# Shaping a nanobody against the AhpD core

The target is the alkylhydroperoxidase AhpD core.

Target sequence: MSTEPNTTDTAATRNPEEPPRLDWTEPAPDLYKAMVRLDRVAREGVDPVLLELVKIRASQLNRCAFCLDMHSKDALAAGESVERIVQLSAWQESRHFYTAKEIAALELTEAVTVLTDGFVPDEVYARARAAFDETELARLVGAIIVINAWNRFGVTFRLTPGHYTPGQYQHAH

Starting nanobody, numbered sequentially along the chain: DVQLQESGGGLVQAGGSLRLSCAASGSISNLNVMGWWRQAPGKEREFVARITYFGARFLADSVKGRFTISIDSAENTLALQMNRLKPEDTAVYYCFADLDKEYWGQGTQVTVSS

A model of the two together, with the target as the first chain:
Amino acid sequence: MSTEPNTTDTAATRNPEEPPRLDWTEPAPDLYKAMVRLDRVAREGVDPVLLELVKIRASQLNRCAFCLDMHSKDALAAGESVERIVQLSAWQESRHFYTAKEIAALELTEAVTVLTDGFVPDEVYARARAAFDETELARLVGAIIVINAWNRFGVTFRLTPGHYTPGQYQHAH
Amino acid sequence: DVQLQESGGGLVQAGGSLRLSCAASGSISNLNVMGWWRQAPGKEREFVARITYFGARFLADSVKGRFTISIDSAENTLALQMNRLKPEDTAVYYCFADLDKEYWGQGTQVTVSS
């Protein structure tokens, strides 16, 4: 019986990777290093499991494939379930996958990310304020802003997804 | 302070391969960037490849498709796989890290004979 391996494999061949437009971190290293420092500061004092959900959701909304590659892999490496990751784009219908605190953070993430589609409504802010103390809330908003900034660099310069390896960097305790 | 130690340089025929390694003697938890630069005799040091805080990989146009940069997280080492080497790749290759400040290795010679 003839097998299909001897036919052309055009249908089995993945599309070629696109190169990035620019290594933006090289011509403006001070800007890049400031972004890295802000990233490290913004995640302090907020639950890292919750932050990965926030980063994935923001990256979905901004359609940053490079950031989705990174944060989905980091979440899985930290023990996050595939179900919780996949359901994030439909969290409004999948609330039982998340805690109330996580839902408040996801609502805030959507409002801050798609800012001009309703700004940050009072009820979204009130639920966030109920779930997070003042310091946590300031840090959470900071982390949302930071992931949005990374998303914009990634999309603008077309950073190539697919090559991220979790655990490349570790924080000092 | 962090010290960077390169290894894996040598003499190779055109078309051949080499793998360079760079071991860091200390914490790289504050890593902004690590990478490889090279300097041929009589020329300025030039960028080869780098890997960023987020694991984004960038290569110079002259080595794209031939060189690959990676980090071995278990060994705290940076690697440069160099395939289809050309005589114009002949240079001293330096490991570079930007952590709390800039660190450079001593360099390893790569010689590609025609």

All structures and binding outcomes described here come from computed models of the complex, not from measurements.

## The CDR1 and CDR2 loops

Round 1 introduces F54K and A56Y in the binder's CDR2 and D98Q in CDR3. The starting design cannot be placed reliably on the target, so the old residues have no assignable contacts. Predicted binding is reduced, and the starting design stays. The variant's position is also uncertain, leaving no structural explanation.

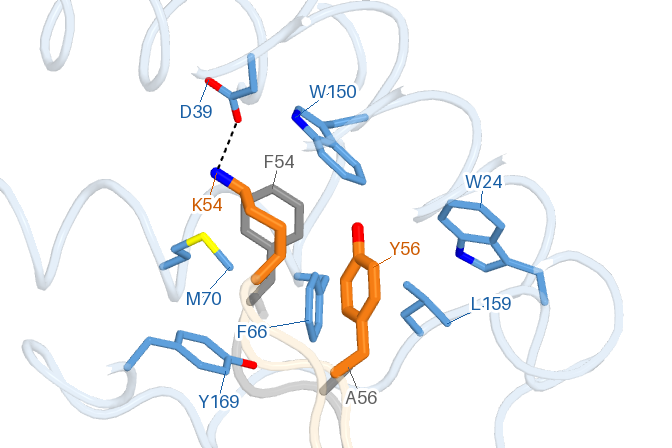
F54K and A56Y near target Trp24, Phe66, Met70 and Trp150, with old side chains in gray, new ones in orange and target residues in blue. Throughout, dashed lines are the polar contacts of just the one model drawn; only those that persist from model to model count as bonds in the text.

Round 2 tries L31M and Y53W, again at positions without known partners. The pair is predicted to strengthen binding and is carried forward. A defined complex emerges, in which binder Trp53 lies against target Val36, Asp39 and Trp150 and makes a backbone hydrogen bond to target Tyr32. Binder Met31 only grazes target Arg40, so the broad indole ring seems the likelier contributor, although the two mutations are not tested separately.

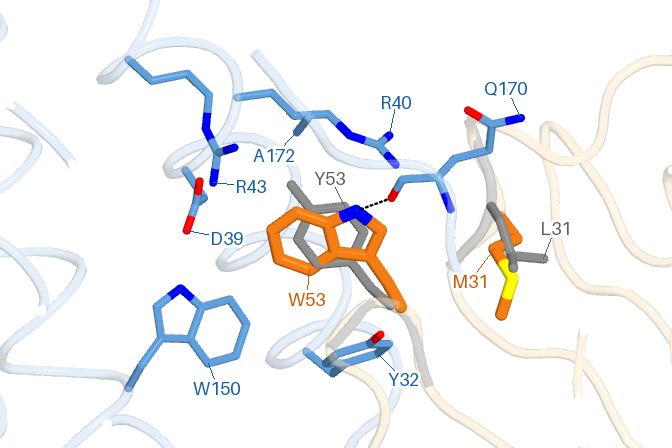
Y53W and L31M with target Tyr32, Asp39, Arg40 and Trp150.

Round 3 makes N32A and V33Y. Binder Asn32 has a backbone hydrogen bond to target Tyr32 and touches target Lys33, while binder Val33 rests on that same tyrosine. Predicted binding improves, and both mutations are kept.

Binder Ala32 retains the backbone bond and fits among target Tyr32, Lys33 and Val36. Binder Tyr33 contacts target Pro29 and Tyr32 and hydrogen-bonds to the backbone of target Thr25. The nanobody also shifts: its Arg50 trades target Asp23 and Thr25 for a salt bridge with Glu26, and its Asn30 reaches target Arg40 and Arg43. A small residue beside a large one may let CDR1 sit more closely against the helix.

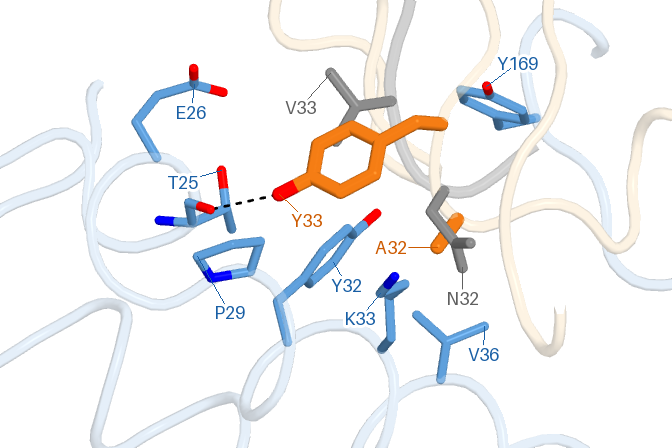
N32A and V33Y with target Thr25, Pro29, Tyr32, Lys33 and Val36.

## The basic helix face and the nonpolar pocket

Round 4 combines F58N and L99W. Binder Phe58 lies against target Asp23 and Glu26. Binder Leu99 nestles among target Lys33, Val36, Arg37 and Arg40, with a backbone hydrogen bond to Arg37. The variant scores below the best design so far and is dropped. Asn58 hydrogen-bonds to target Glu26, but Trp99 touches only target Arg37, which loses its salt bridge to binder Asp100. The indole may be too bulky for the space leucine occupies.

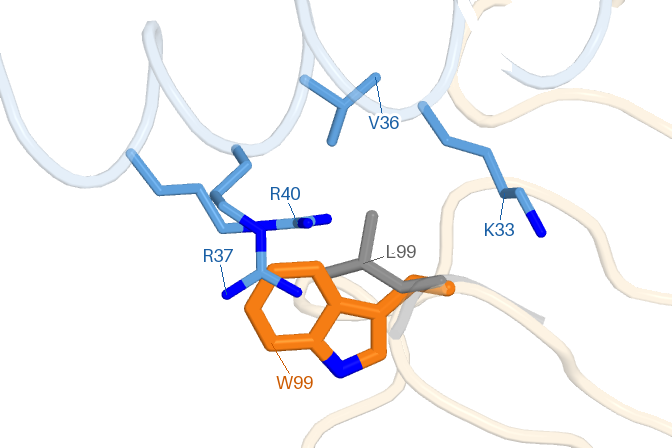
L99W beside target Lys33, Val36, Arg37 and Arg40.

In round 5 the mutations are R50Y and F54I. Binder Arg50 pairs with target Glu26, and binder Phe54 sits in a largely nonpolar pocket, touching target Thr25, Tyr32, Phe66 and Met70. Predicted binding is sharply reduced, so neither is kept. The variant has no dependable docking arrangement. Removing a charge pair and a flat ring together plausibly takes away two anchors.

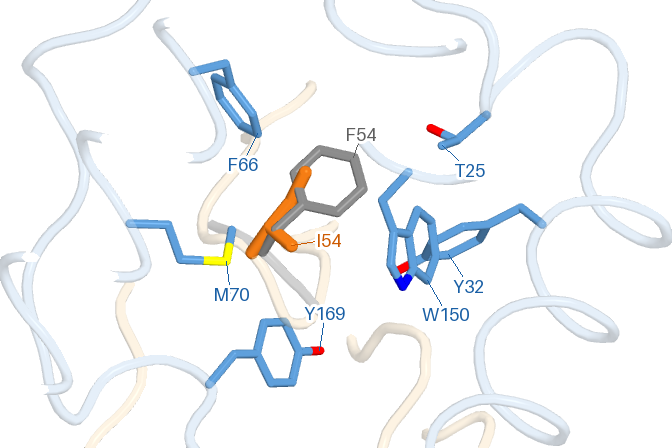
F54I, overlaid on the earlier design's pose, with target Tyr32, Phe66, Met70 and Trp150.

Round 6 applies F54M and L99D to the same pocket-filling phenylalanine and helix-bound leucine. These are predicted to weaken binding and are set aside. Binder Met54 reaches target Phe66, Met70 and Trp150 but not Thr25 or Tyr32. Binder Asp99 forms a salt bridge with target Arg40, while leucine's packing disappears and binder Asn30 leaves that arginine. The new charge pair apparently does not repay the lost contacts.

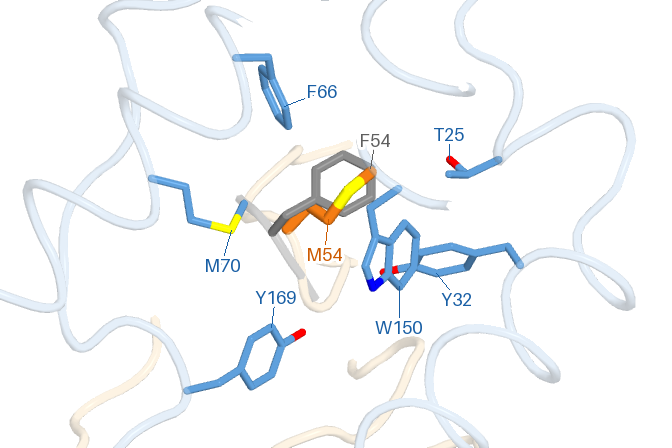
F54M among target Thr25, Tyr32, Phe66, Met70 and Trp150.

Round 7 tests A32L and D100E. Binder Ala32 is enclosed by target Tyr32, Lys33 and Val36, and binder Asp100 pairs with target Arg37. The result scores far below the best design so far, which stands. No reliable complex is obtained. Leucine may overfill the alanine's niche, and glutamate, though equally charged, may be too long for the existing salt bridge.

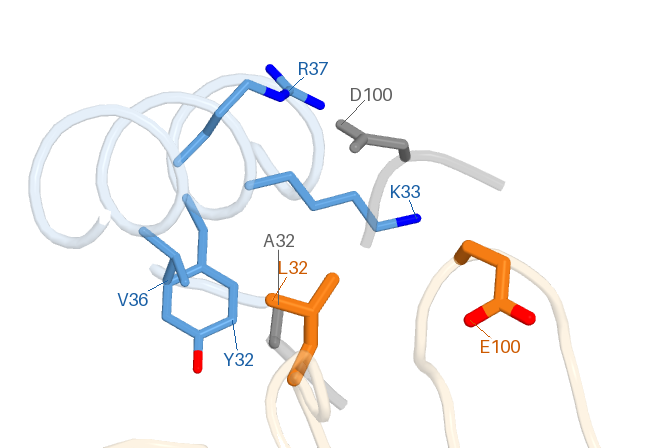
A32L and D100E with target Tyr32, Lys33, Val36 and Arg37.

Round 8 brings L99P and D100G to the CDR3 residues that hold target Arg37, one through packing and a backbone hydrogen bond, the other through charge. The pair is predicted to diminish binding greatly and is discarded. The nanobody can no longer be positioned with confidence. Proline restricts the backbone and glycine removes the carboxylate, so both the shape and the charge of the loop probably suffer.

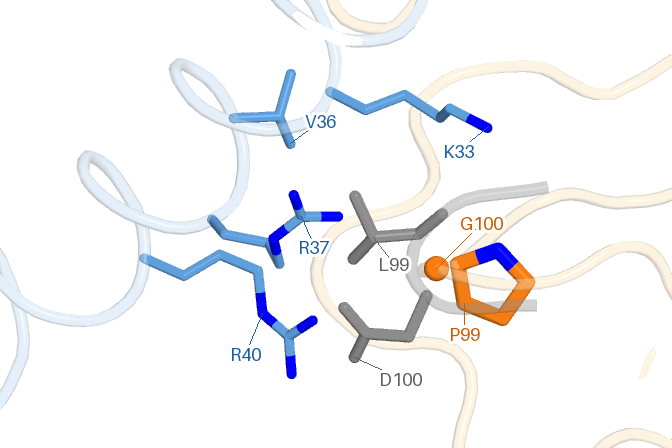
L99P and D100G, overlaid on the earlier design's pose, with target Lys33, Val36, Arg37 and Arg40.

Round 9 makes N30D and A56M. Binder Asn30 touches target Arg40 and hydrogen-bonds to target Arg43, whereas binder Ala56 has no lasting partner. Together the mutations are predicted to boost binding, and both are adopted. Asp30 forms a salt bridge with target Arg43, Met56 reaches target Asp23 and Leu159, and binder Phe54 adds a contact with target Trp150. Aspartate offers the arginines a complementary charge with almost no change of shape, though the added packing may matter as much.

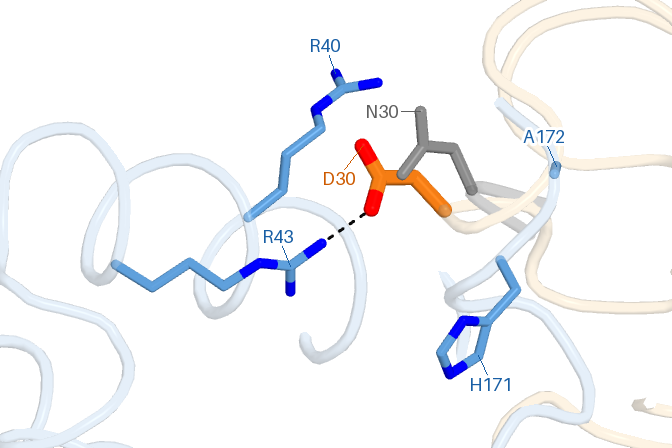
N30D beside target Arg40 and Arg43.

## Around target Tyr32 and the acidic loop

Round 10 introduces T52I and W53I. Binder Thr52 touches target Thr25 and Tyr32, while binder Trp53 now lies against target Asp39, Trp150 and Tyr169. Predicted binding is improved, making this the best design so far.

Ile52 keeps threonine's partners. Ile53 preserves the backbone hydrogen bond to target Tyr32 and settles against that residue, Val36 and Trp150. Binder Met56 moves over to target Phe66, and binder Ser73 gains a main-chain hydrogen bond with target Gly167. Compact hydrophobic side chains seem to suit this patch, and a large ring is evidently not required at position 53.

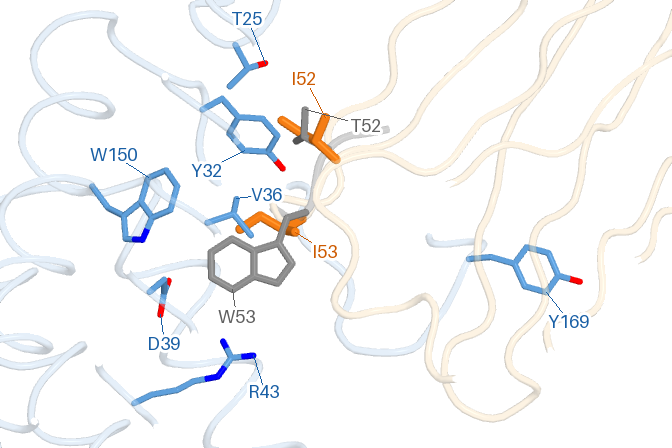
W53I and T52I with target Thr25, Tyr32, Val36 and Trp150.

Round 11 pairs A32H with R50K, changing the alanine beside target Tyr32, Lys33 and Val36 and the arginine that bridges to target Glu26. The variant scores far lower and is not retained. Its placement is too uncertain to assign contacts. Histidine, like leucine earlier, may crowd position 32, and lysine keeps the charge at position 50 but lacks arginine's reach and forked hydrogen-bonding group.

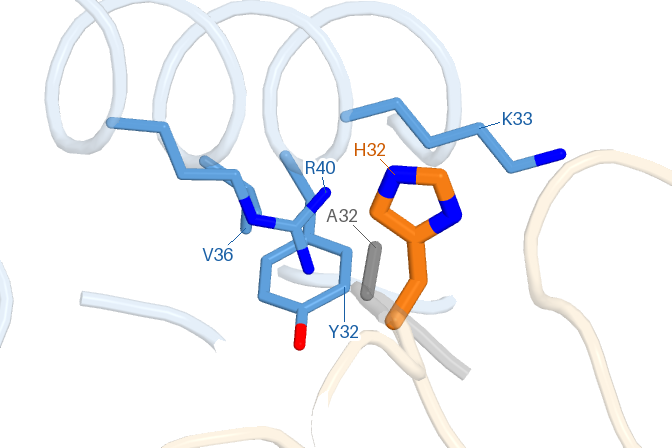
A32H with target Tyr32, Lys33, Val36 and Arg40.

Round 12 combines R57T, F58Y and K101R. Of the old binder residues, only Phe58 consistently touches the target, at Asp23 and Glu26. The set is predicted to strengthen binding, and all three are carried forward. Tyr58 keeps the ring contacts and adds a hydrogen bond to target Asp23, while Thr57 and Arg101 find no regular partner. The new hydroxyl is a plausible contributor, although indirect effects of the other two remain possible. The gain comes even though binder Tyr33 lets go of target Thr25 and Pro29.

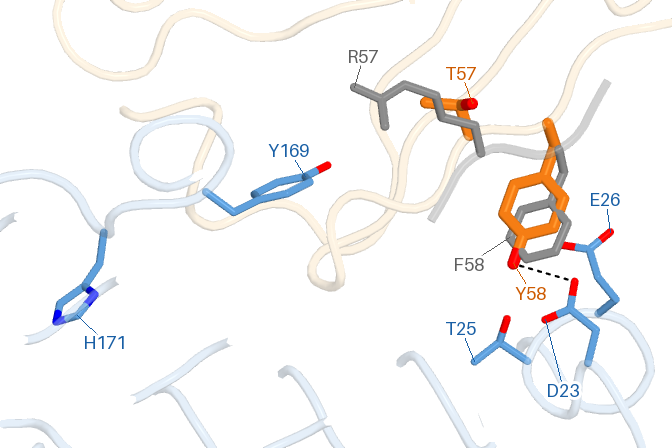
F58Y and R57T near target Asp23, Thr25 and Glu26.

Round 13 tries Y33K and I53Y. Binder Tyr33 rests on target Tyr32 and Lys33, and binder Ile53 on target Tyr32, Val36 and Trp150. Predicted binding is greatly reduced, and the pair is rejected.

The new lysine forms a salt bridge with target Glu26, and the new tyrosine hydrogen-bonds to target Asp39. Elsewhere, however, binder Asp30 loses its bridge to target Arg43, binder Ile52 leaves target Tyr32, and binder Tyr58 leaves target Glu26. The local polar gains may come at the expense of the wider fit.

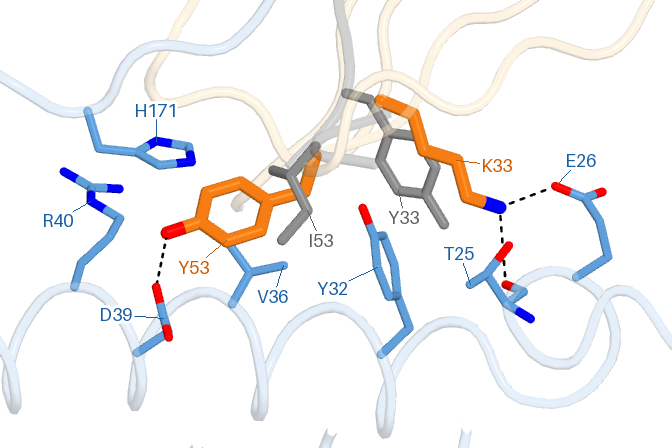
I53Y and Y33K with target Thr25, Glu26, Tyr32, Val36 and Asp39.

## The pocket and its surroundings

Round 14 makes I53S and F54Y. Binder Ile53 covers target Tyr32, Val36 and Trp150, and binder Phe54 is now surrounded by target Trp24, Phe66, Met70 and Trp150. The mutations are predicted to weaken binding markedly, and neither is kept. Ser53 hydrogen-bonds to target Tyr32 but gives up Val36 and Trp150, while Tyr54 retains the pocket contacts except for target Trp24. Serine probably leaves nonpolar surface uncovered, and burying tyrosine's hydroxyl may carry a further cost.

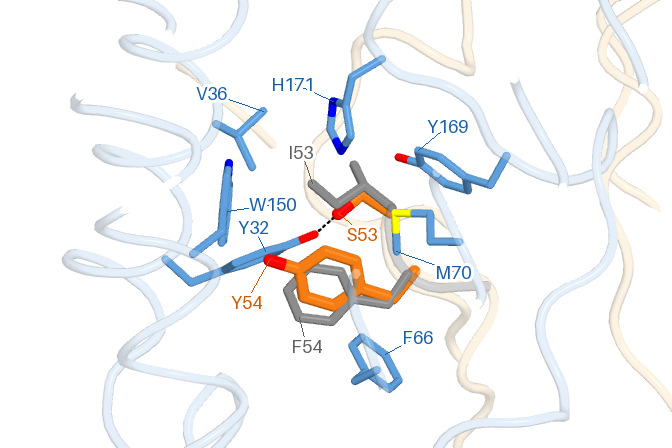
F54Y and I53S with target Tyr32, Val36, Phe66, Met70 and Trp150.

Round 15 tests Y33W and G55T. Binder Tyr33 contacts target Tyr32 and Lys33, and binder Gly55 has no persistent partner. Predicted binding is essentially unchanged, so the best design so far stays. Trp33 adds target Pro29, while Thr55 touches target Tyr164 and Gln168 and hydrogen-bonds to the backbone of target Thr165. The contacts do not explain why these additions bring no clear benefit.

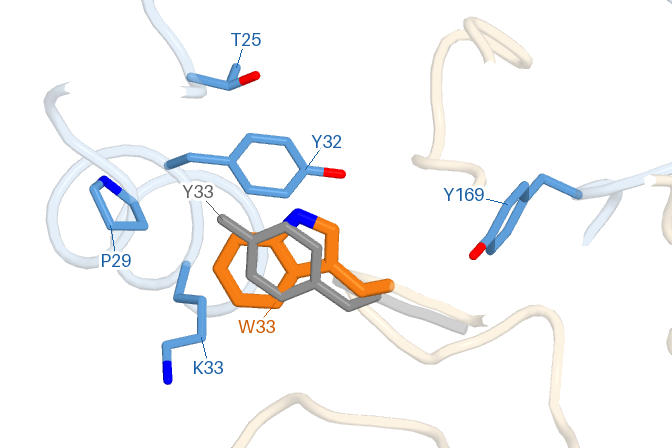
Y33W with target Pro29, Tyr32 and Lys33.

Round 16 combines D30N, I52V and F54N. Binder Asp30 bridges to target Arg40 and Arg43, binder Ile52 touches target Tyr32, and binder Phe54 fills the pocket. The variant scores far below the best design so far and is dropped. Val52 still meets target Tyr32, but Asn30 merely brushes target Val36 and Arg43, and Asn54 retains only target Phe66. Binder Ile53 also loses target Val36 and Trp150, and binder Tyr58 its hydrogen bond. Removing both charge pairing and hydrophobic bulk likely loosens the whole interface.

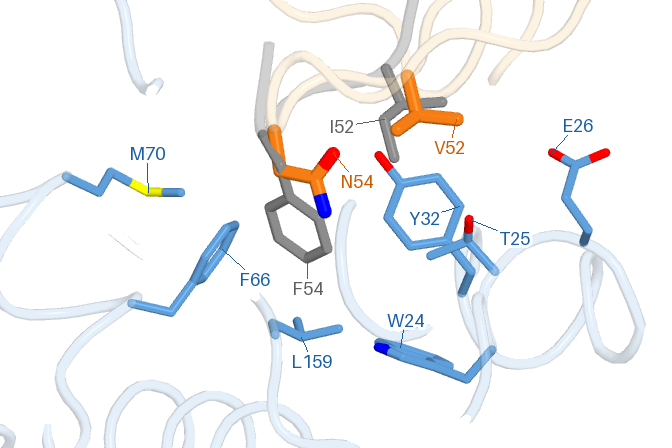
F54N and I52V with target Trp24, Tyr32, Phe66 and Met70.

## The whole interface

The best design overall comes from round 12. It has a confidently modelled interface and is predicted to bind far better than the starting nanobody.

Final sequence: DVQLQESGGGLVQAGGSLRLSCAASGSISDMAYMGWWRQAPGKEREFVARIIIFGMTYLADSVKGRFTISIDSAENTLALQMNRLKPEDTAVYYCFADLDREYWGQGTQVTVSS

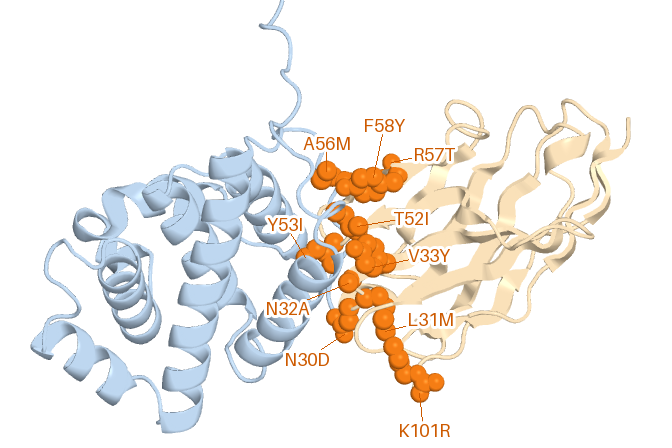
The final complex, with the target in pale blue, the binder in pale orange and side chains that differ from the start as orange spheres.

Because every round changes several residues, the preferences of single positions are inferences. The predictions favor a hydrophobic CDR2 at the centre: binder Ile52 and Ile53 over the patch formed by target Tyr32, Val36 and Trp150, and binder Phe54 in the pocket of target Trp24, Phe66, Met70 and Trp150, with binder Met56 alongside. Along the target helix, they favor a small alanine at binder position 32, an aromatic ring at 33, where tyrosine and tryptophan both appear acceptable, and leucine at 99.

Around this centre, the favored design matches the target's charges. Binder Asp30 pairs with target Arg40 and Arg43, binder Asp98 with target Lys33, and binder Asp100 with target Arg37. On the acidic loop, binder Arg50 pairs with target Glu26 and binder Tyr58 hydrogen-bonds to target Asp23.

The predictions argue against enlarging binder position 32, placing a hydroxyl-bearing residue at 53, or replacing the binder's Arg50, Phe54, Leu99 or Asp100. New hydrogen bonds and salt bridges tend to accompany better predicted binding when the surrounding fit is preserved, and worse when they displace established packing.